The target is the IrrE N-terminal-like domain-containing protein from Actinomycetes.

Target sequence: MFNPWRRLRELDHVELTWAVMPGVLGLTDGRRRILLHPHQSQAQRRSTLAHELAHLELRHGPGGSAGEERDACALAATWLVPLDRLVDAARWARSMQELADELWVDVDTVETRLAILTEPERAELVRVCAEVDVP

Starting nanobody, numbered sequentially along the chain: QLQLQESGPGLVKPSETLSLTCTVSGGSPLFFLFYWGWIRQPPGKGLEWIGHIDHRGTTNYEPSLENRVTISVDTSKNQFSLKLSSVTAADTAVYYCARLDDNGDIDHRGQGTLVTVSS

Predicted starting complex, target first:
């Protein structure tokens, strides 16, 4: 199971700094530094950290384009929300917020993961959701 | 329990637009990943498929209605809708919203709502 805090610790050349930044929850220089906004929930911190780690994995530089942001969001969502966990959470969750809470991510991460489903992944989720809806 | 409920005006004047909303409740929050459709039953006749929409927003409509029908989804409200323009008396029917399985068969259906097209 992916854990962004463990992944960060494995990157001994990367330093995390907590900083209040207007309008953003996280930043990276693409090499050695990640900045996180201190005023976030634990689920948001996990999601933001994974996003910044995705920028490093994709070798994005500072000041990224819309395309780079989209790709980082997609990679982080794939790391944080594997299909089997998404399927398990979908059996019981009654709202998008509850689904995100079960997965311990923010709602944007769940929405991103759902937006990048392959057709086999969609079919599996639909099959599971239909099973629990049977009267 | 999964429930589908049709809502909208029961009386529509000829040449106007029939507009219905289906509200989905009691089911998965991932409702938008399913296929959603509209069917109708004119008085004394069998069920007629109108069309459906998939999770990507791709629509498939009955060819004879294609130029008059629009189906859309509002994921924030757990709703999908039907608009049928330029109605005539032939469009008088009980309208049902439905969830479809991947084979196109009706999985769940609403109670239906009568829409009468009358001067």
């Amino acid at each position: 199971m992916f854990n962004p805090w463990r992944r960060l610790r494995e990157l001994d050349h990367v330093e995390l700094t907590w900083a209040v930044m207007p309008g953003v929850l996280g930043l990276t220089d693409g090499r050695r530094r990640i900045l996180l906004h201190p005023h976030q929930s634990q689920a948001q911190r996990r999601s933001t950290l994974a996003h910044e780690l995705a920028h490093l994995e994709l070798r994005h530089g500072p000041g990224g384009s819309a395309g780079e942001e989209r790709d980082a969001c997609a990679l982080a969502a794939t790391w944080l929300v594997p299909l089997d966990r998404l399927v398990d959470a979908a059996r019981w969750a009654r709202s998008m917020q509850e689904l995100a809470d079960e997965l311990w991510v923010d709602v944007d991460t769940v929405e991103t993961r759902l937006a990048i489903l392959t057709e086999p992944e969609r079919a599996e989720l639909v099959r599971v959701c239909a099973e629990v809806d049977v009267p | 329990q999964l429930q589908l409920q049709e809502s909208g005006p029961g009386l529509v004047k000829p040449s106007e637009t029939l507009s219905l909303t289906c509200t989905v409740s009691g089911g998965s929050p991932l409702f938008f990943l399913f296929y959603w459709g509209w069917i109708r039953q004119p008085p004394g006749k069998g069920l007629e498929w109108i069309g459906h929409i998939d999770h990507r927003g791709t629509t498939n409509y009955e060819p004879s209605l294609e130029n008059r029908v629009t189906i859309s989804v509002d994921t924030s409200k757990n709703q999908f809708s039907l608009k049928l323009s330029s109605v005539t008396a032939a469009d008088t029917a009980v309208y049902y919203c439905a969830r479809l399985d991947d084979n196109g068969d009706i999985d769940h259906r609403g109670q239906g709502t009568l829409v009468t097209v009358s001067s």

All structures and binding outcomes here are computed predictions, not laboratory measurements.

The first round makes four swaps in the nanobody, G27H, L30Y, R99W and D102Q, and predicted binding is far weaker. In the starting design, CDR3 residues R99 and D102 form salt bridges with target D133 and R122, while L30 in CDR1 rests on target L114 and C129. Losing both charges or crowding the leucine's site could be responsible, but the variant cannot be placed reliably on the target.

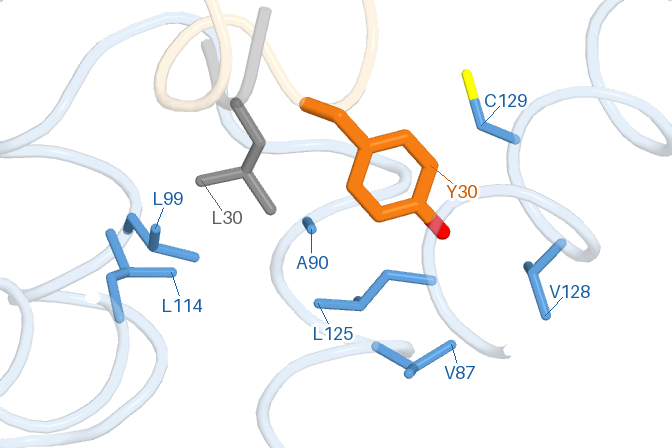
L30Y is shown near target L99, L114 and C129, with the old side chain gray, the new one orange and target residues blue. Only one of the repeated predictions is pictured each time, with dashes for its possible hydrogen bonds; the text follows the consensus of the predictions, so the two can differ.

Round two, again from the start, tries S28L, D102Y, D107N and H108W and gives a predicted loss. Binder S28 originally touches target C129, whereas D107 and H108 only graze the surface. The new contacts are uncertain, though tyrosine cannot keep the salt bridge to target R122.

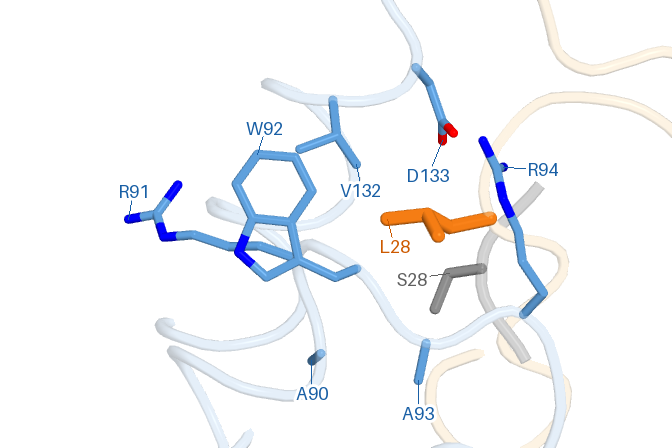
S28L appears with target A90, A93 and D133.

With L30I, L33K, D107G and H108Y, computed binding goes down sharply. L33 in CDR1 normally lies against target L117, R122 and L125. A lysine there would put a positive charge among leucines and beside an arginine, a plausible penalty that this round does not isolate.

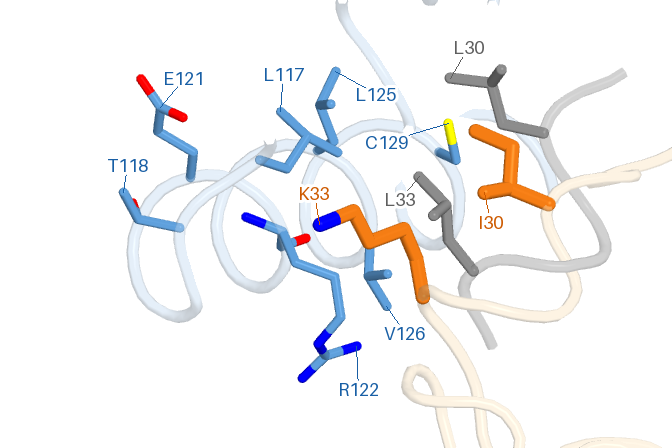
L33K and L30I, overlaid on the earlier design's pose, are shown with target L117, R122 and L125.

S28F alone makes a poorer predicted binder. The serine sits against target C129, and with phenylalanine the complex has no dependable arrangement. The starting loop may be unable to accommodate so large a ring.

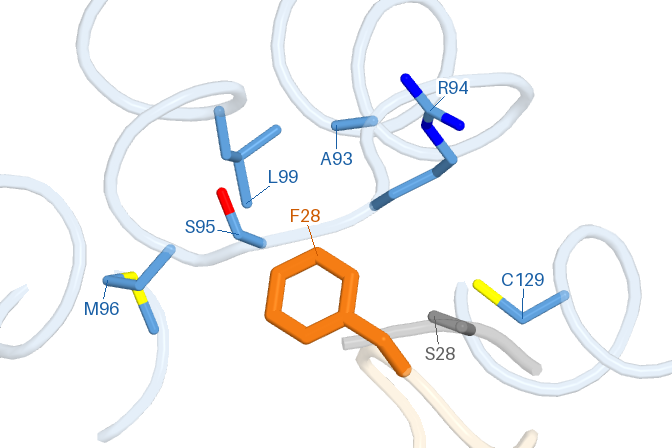
S28F is shown with target R94, M96, L99 and C129.

Round five combines L30I, F34L, Y35F and D102T, for a large predicted loss. F34 in CDR1 originally covers target V126, C129 and A130, and leucine offers less surface for that helix. Threonine also removes the charge paired with target R122, so the conservative CDR1 swaps need not be the cause.

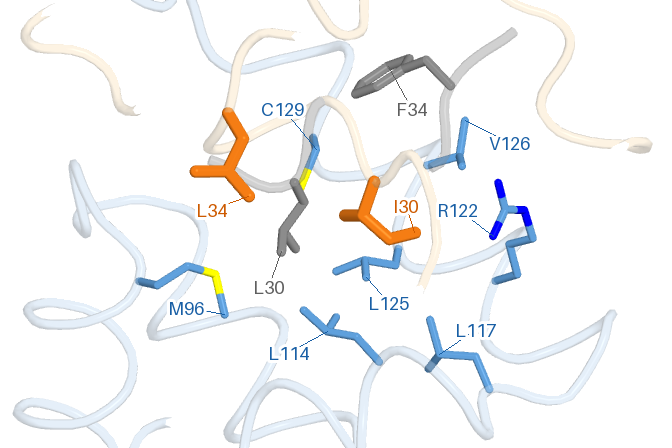
L30I and F34L appear with target L114, V126 and C129.

Predicted binding is weaker with P29M, F34W, Y35A and R56Y. Binder P29 normally fits against the target loop of A93, R94 and S95, while Y35 and R56 only brush target E119. Giving up the rigid proline or enlarging F34 may disturb CDR1, but there is no trustworthy structure to tell.

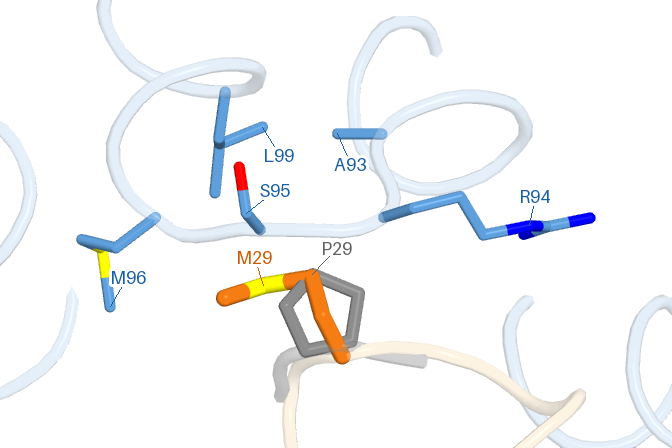
P29M is drawn with target A93, R94 and S95.

S28W, P29A, F34W and H108N together make a much poorer predicted binder. The proline against the target loop is again removed, and tryptophans replace two binder residues that touch target C129. Crowding is a reasonable guess, although the new contacts are unresolved.

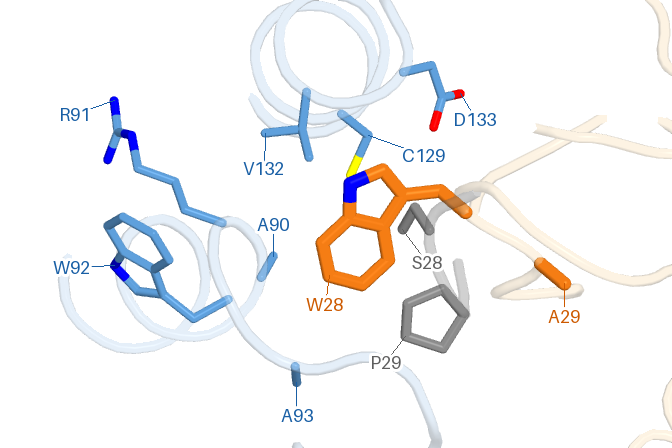
S28W and P29A are shown with target A90, A93 and C129.

Round eight pairs S28F with L33I, and computed binding goes down. Isoleucine keeps the hydrophobic character of the leucine facing target L117 and L125 but branches closer to the backbone. The complex remains ill-defined, so this swap does not rescue the phenylalanine in the starting loop.

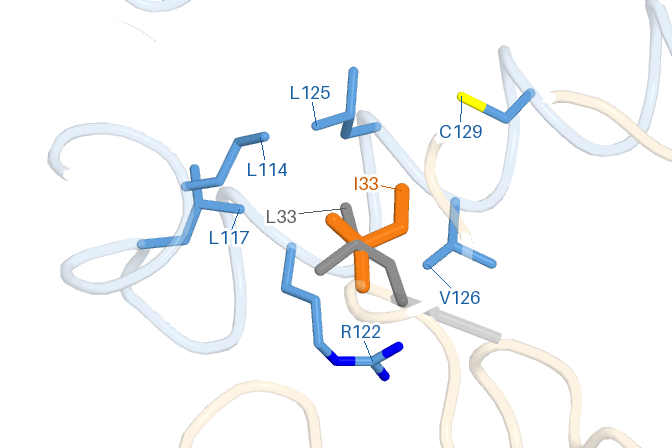
L33I appears among target L117, R122, L125 and V126.

P29S by itself brings a large predicted loss. The proline's fit against target A93, R94 and S95 gives way to no clear binding arrangement. Serine is both more polar and more flexible, suggesting that proline supplies a nonpolar surface, holds CDR1 in shape, or does both.

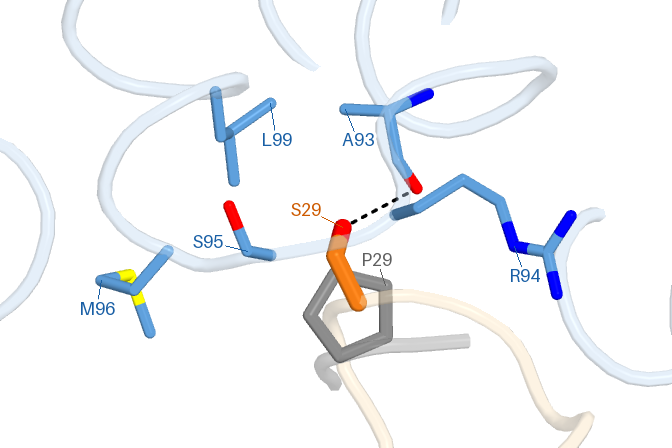
P29S is shown beside target A93, R94 and S95.

Y35R leaves predicted binding about the same. The tyrosine, at the end of CDR1, only skims target E119 and R122, and the arginine finds no lasting partner despite the nearby glutamate. The starting sequence remains the best design so far.

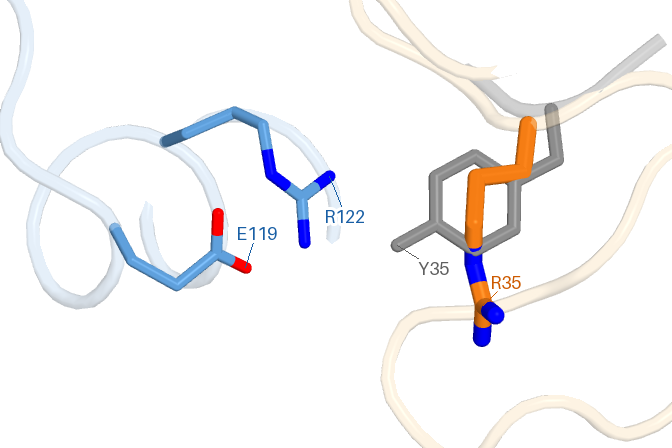
Y35R is drawn with target E119 and R122.

Round eleven tries Y35S with H108I, and predicted binding is stronger. Both old side chains are marginal, with H108 near target D133 and P135, and neither replacement holds a contact. Elsewhere, binder L2 gains a backbone hydrogen bond with target D133 and H55 in CDR2 gains a hydrogen bond to target E119, while binder F34 leaves target A130. The benefit therefore looks indirect, and both swaps carry forward.

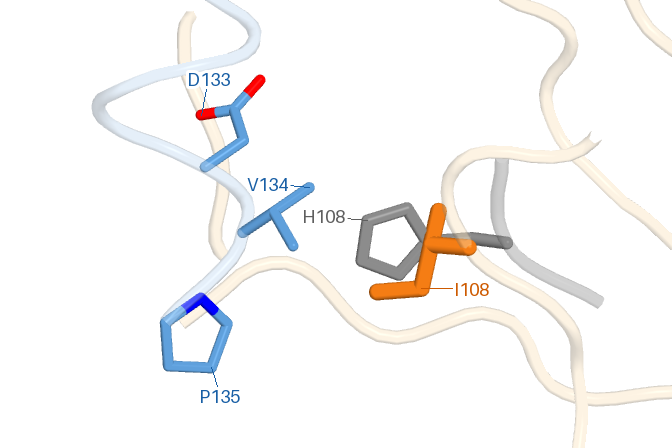
H108I appears with target D133, V134 and P135.

Adding P29E and R56P sends computed binding far down. In the best design so far, P29 lies on target R94 and S95, and R56 in CDR2 forms a salt bridge with target E119. The variant has no reliable placement. It loses a proline that already appears important, and the new proline both removes a charge and may distort CDR2.

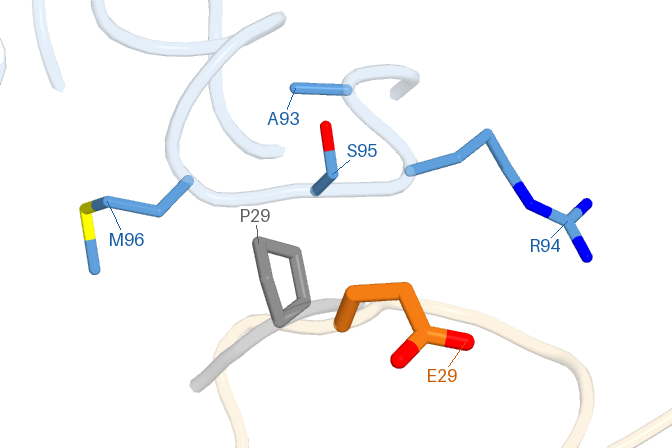
P29E is shown with target R94, S95 and M96.

Round thirteen combines S28F, F32N, L33I and D102E for a predicted gain. Where binder S28 touches target C129 and makes a backbone hydrogen bond to D133, F28 reaches target R94, S95, M96 and L99. N32 keeps its predecessor's contact with target L114. I33 retains the backbone hydrogen bond to target R122 and shifts from target L117 and L125 to L125 and V126. E102 trades the salt bridge for contact with target A123, V126 and R127.

Binder D107 and I108 also pick up target V134, while L2 loses its backbone hydrogen bond and P29 lets go of the target loop. Since S28F with L33I is a predicted loss in the starting design, the pair seems to depend on F32N, D102E or the round eleven swaps. All four new swaps carry forward.

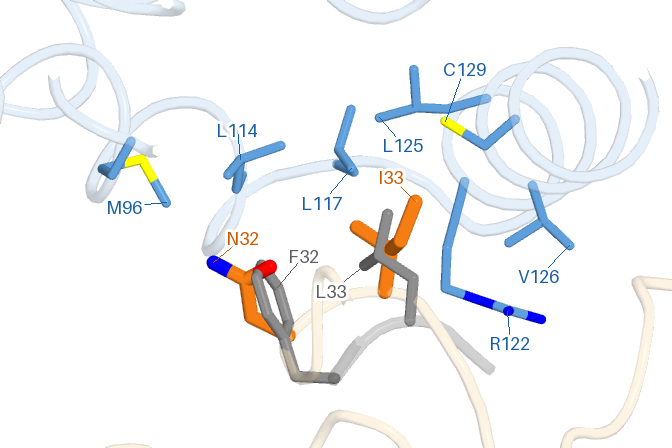
L33I and F32N appear with target L114, R122, L125 and V126.

F28S with F31I makes a poorer predicted binder. The restored serine returns to target C129 and D133, giving up the ring's contacts from R94 to L99, and binder position 31 has no stable contact either way. Binder L2 and P29 recover their earlier interactions, but N32, R99 and E102 lose packing against target L114, D133 and A123, respectively. Removing the ring is the likelier cause.

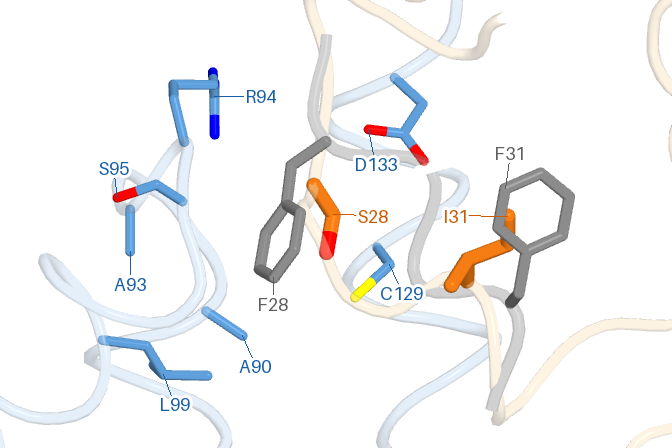
F28S and F31I are shown with target R94, L99, C129 and D133.

With F31I alone, computed binding goes up. Neither side chain at this CDR1 position engages the target steadily, so the effect probably comes through the shape of the loop. Binder F28 moves from target R94, S95 and M96 onto the nonpolar A90 and L114, and binder G26 gains a backbone hydrogen bond to target R94. This variant differs from the previous round's only at position 28, which supports phenylalanine over serine in this setting. F31I joins the best design so far.

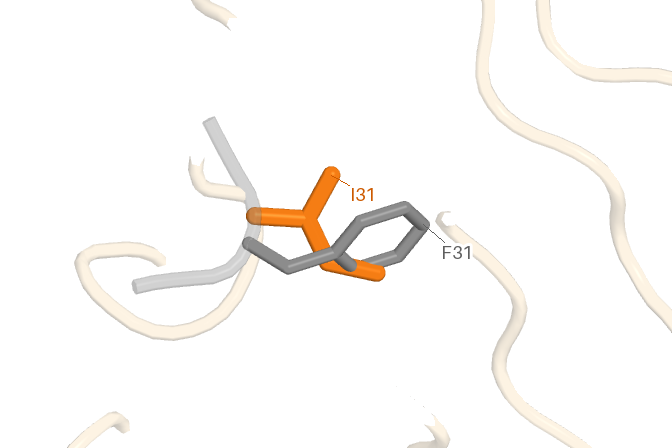
F31I is shown with no target residue close enough to draw.

Round sixteen makes D54S, and predicted binding is weaker. Neither residue at this CDR2 position keeps hold of the target, so contacts do not explain the result. The aspartate might help position its neighbors H55 and R56.

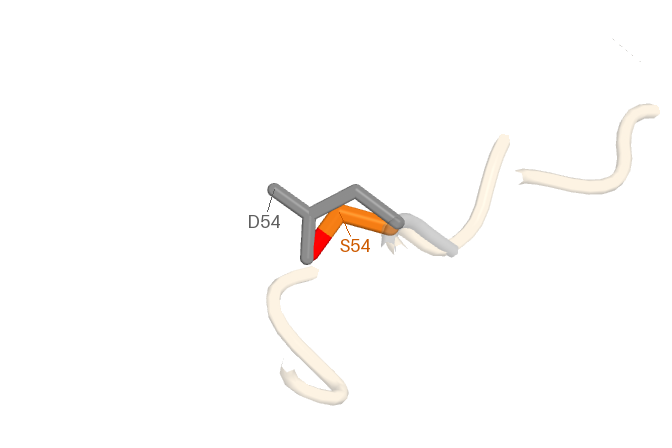
D54S appears without any target residue in drawing range.

F28Y, F34Y, H55D and D107L produce a large predicted loss. Binder F28 sits among target A90, L99, L114, L125 and C129, and F34 on target V126 and C129, where added hydroxyls would probably lack partners. H55 hydrogen bonds to target E119 and R122, and an aspartate could repel the glutamate. D107 touches target V134. Without a dependable structure for the variant, no single swap can be blamed.

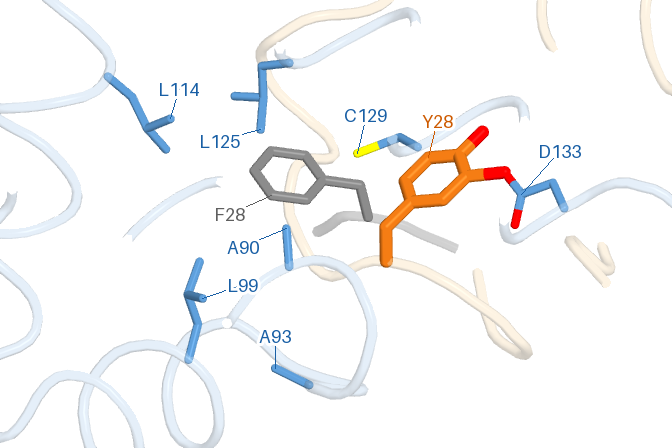
F28Y is drawn among target A90, L99, L114, L125 and C129.

Predicted binding is far weaker with F28D and P29Y. Aspartate would bring a charge into the phenylalanine's hydrophobic pocket, and tyrosine replaces the compact proline against target R94, S95 and M96. Either could disrupt the fit, though the new contacts are uncertain.

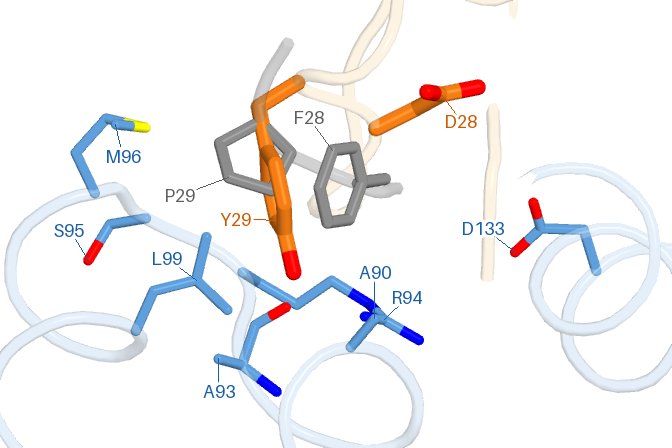
P29Y and F28D, overlaid on the earlier design's pose, are shown with target R94, S95, M96 and L99.

The best design overall comes from round fifteen and carries S28F, F31I, F32N, L33I, Y35S, D102E and H108I. It is a far better predicted binder than the start, with a confidently modelled interface.

Final sequence: QLQLQESGPGLVKPSETLSLTCTVSGGFPLINIFSWGWIRQPPGKGLEWIGHIDHRGTTNYEPSLENRVTISVDTSKNQFSLKLSSVTAADTAVYYCARLDENGDIDIRGQGTLVTVSS

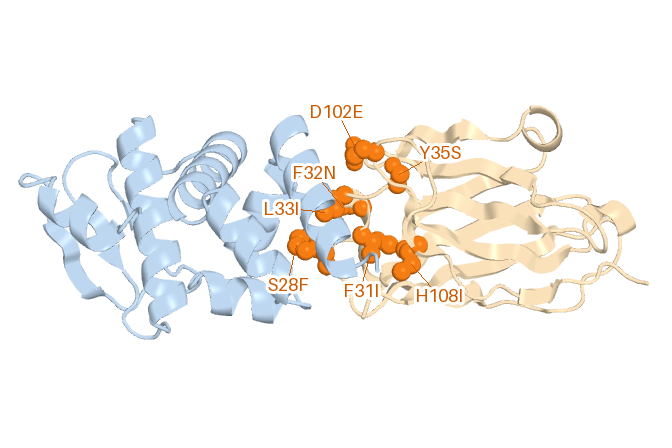
The whole final complex shows the target in pale blue and the binder in pale orange, with side chains that differ from the start as orange spheres.

The predictions favor a binder whose CDR1 lays nonpolar side chains on the target's hydrophobic surface. F28 fills the pocket of target A90, L99, L114, L125 and C129, although it helps only alongside other swaps. P29 fits against target R94, S95 and M96, and every variant that replaces it is a predicted loss. L30 meets target L114, while I33 and F34 cover the target helix at L125, V126 and C129. Backbone hydrogen bonds join binder G26 to target R94 and binder I33 to target R122.

Around that core, the favored side chains are polar or oppositely charged. Binder H55 hydrogen bonds to target E119 and R122, and in the final complex binder R56, R99 and E102 form salt bridges with target E119, D133 and R122, respectively. The predictions also prefer I31 and D54, even though neither holds a target contact. They argue against charges or hydroxyls in the hydrophobic core and against removing the surrounding salt bridges, though those warnings rest on rounds with several swaps at once.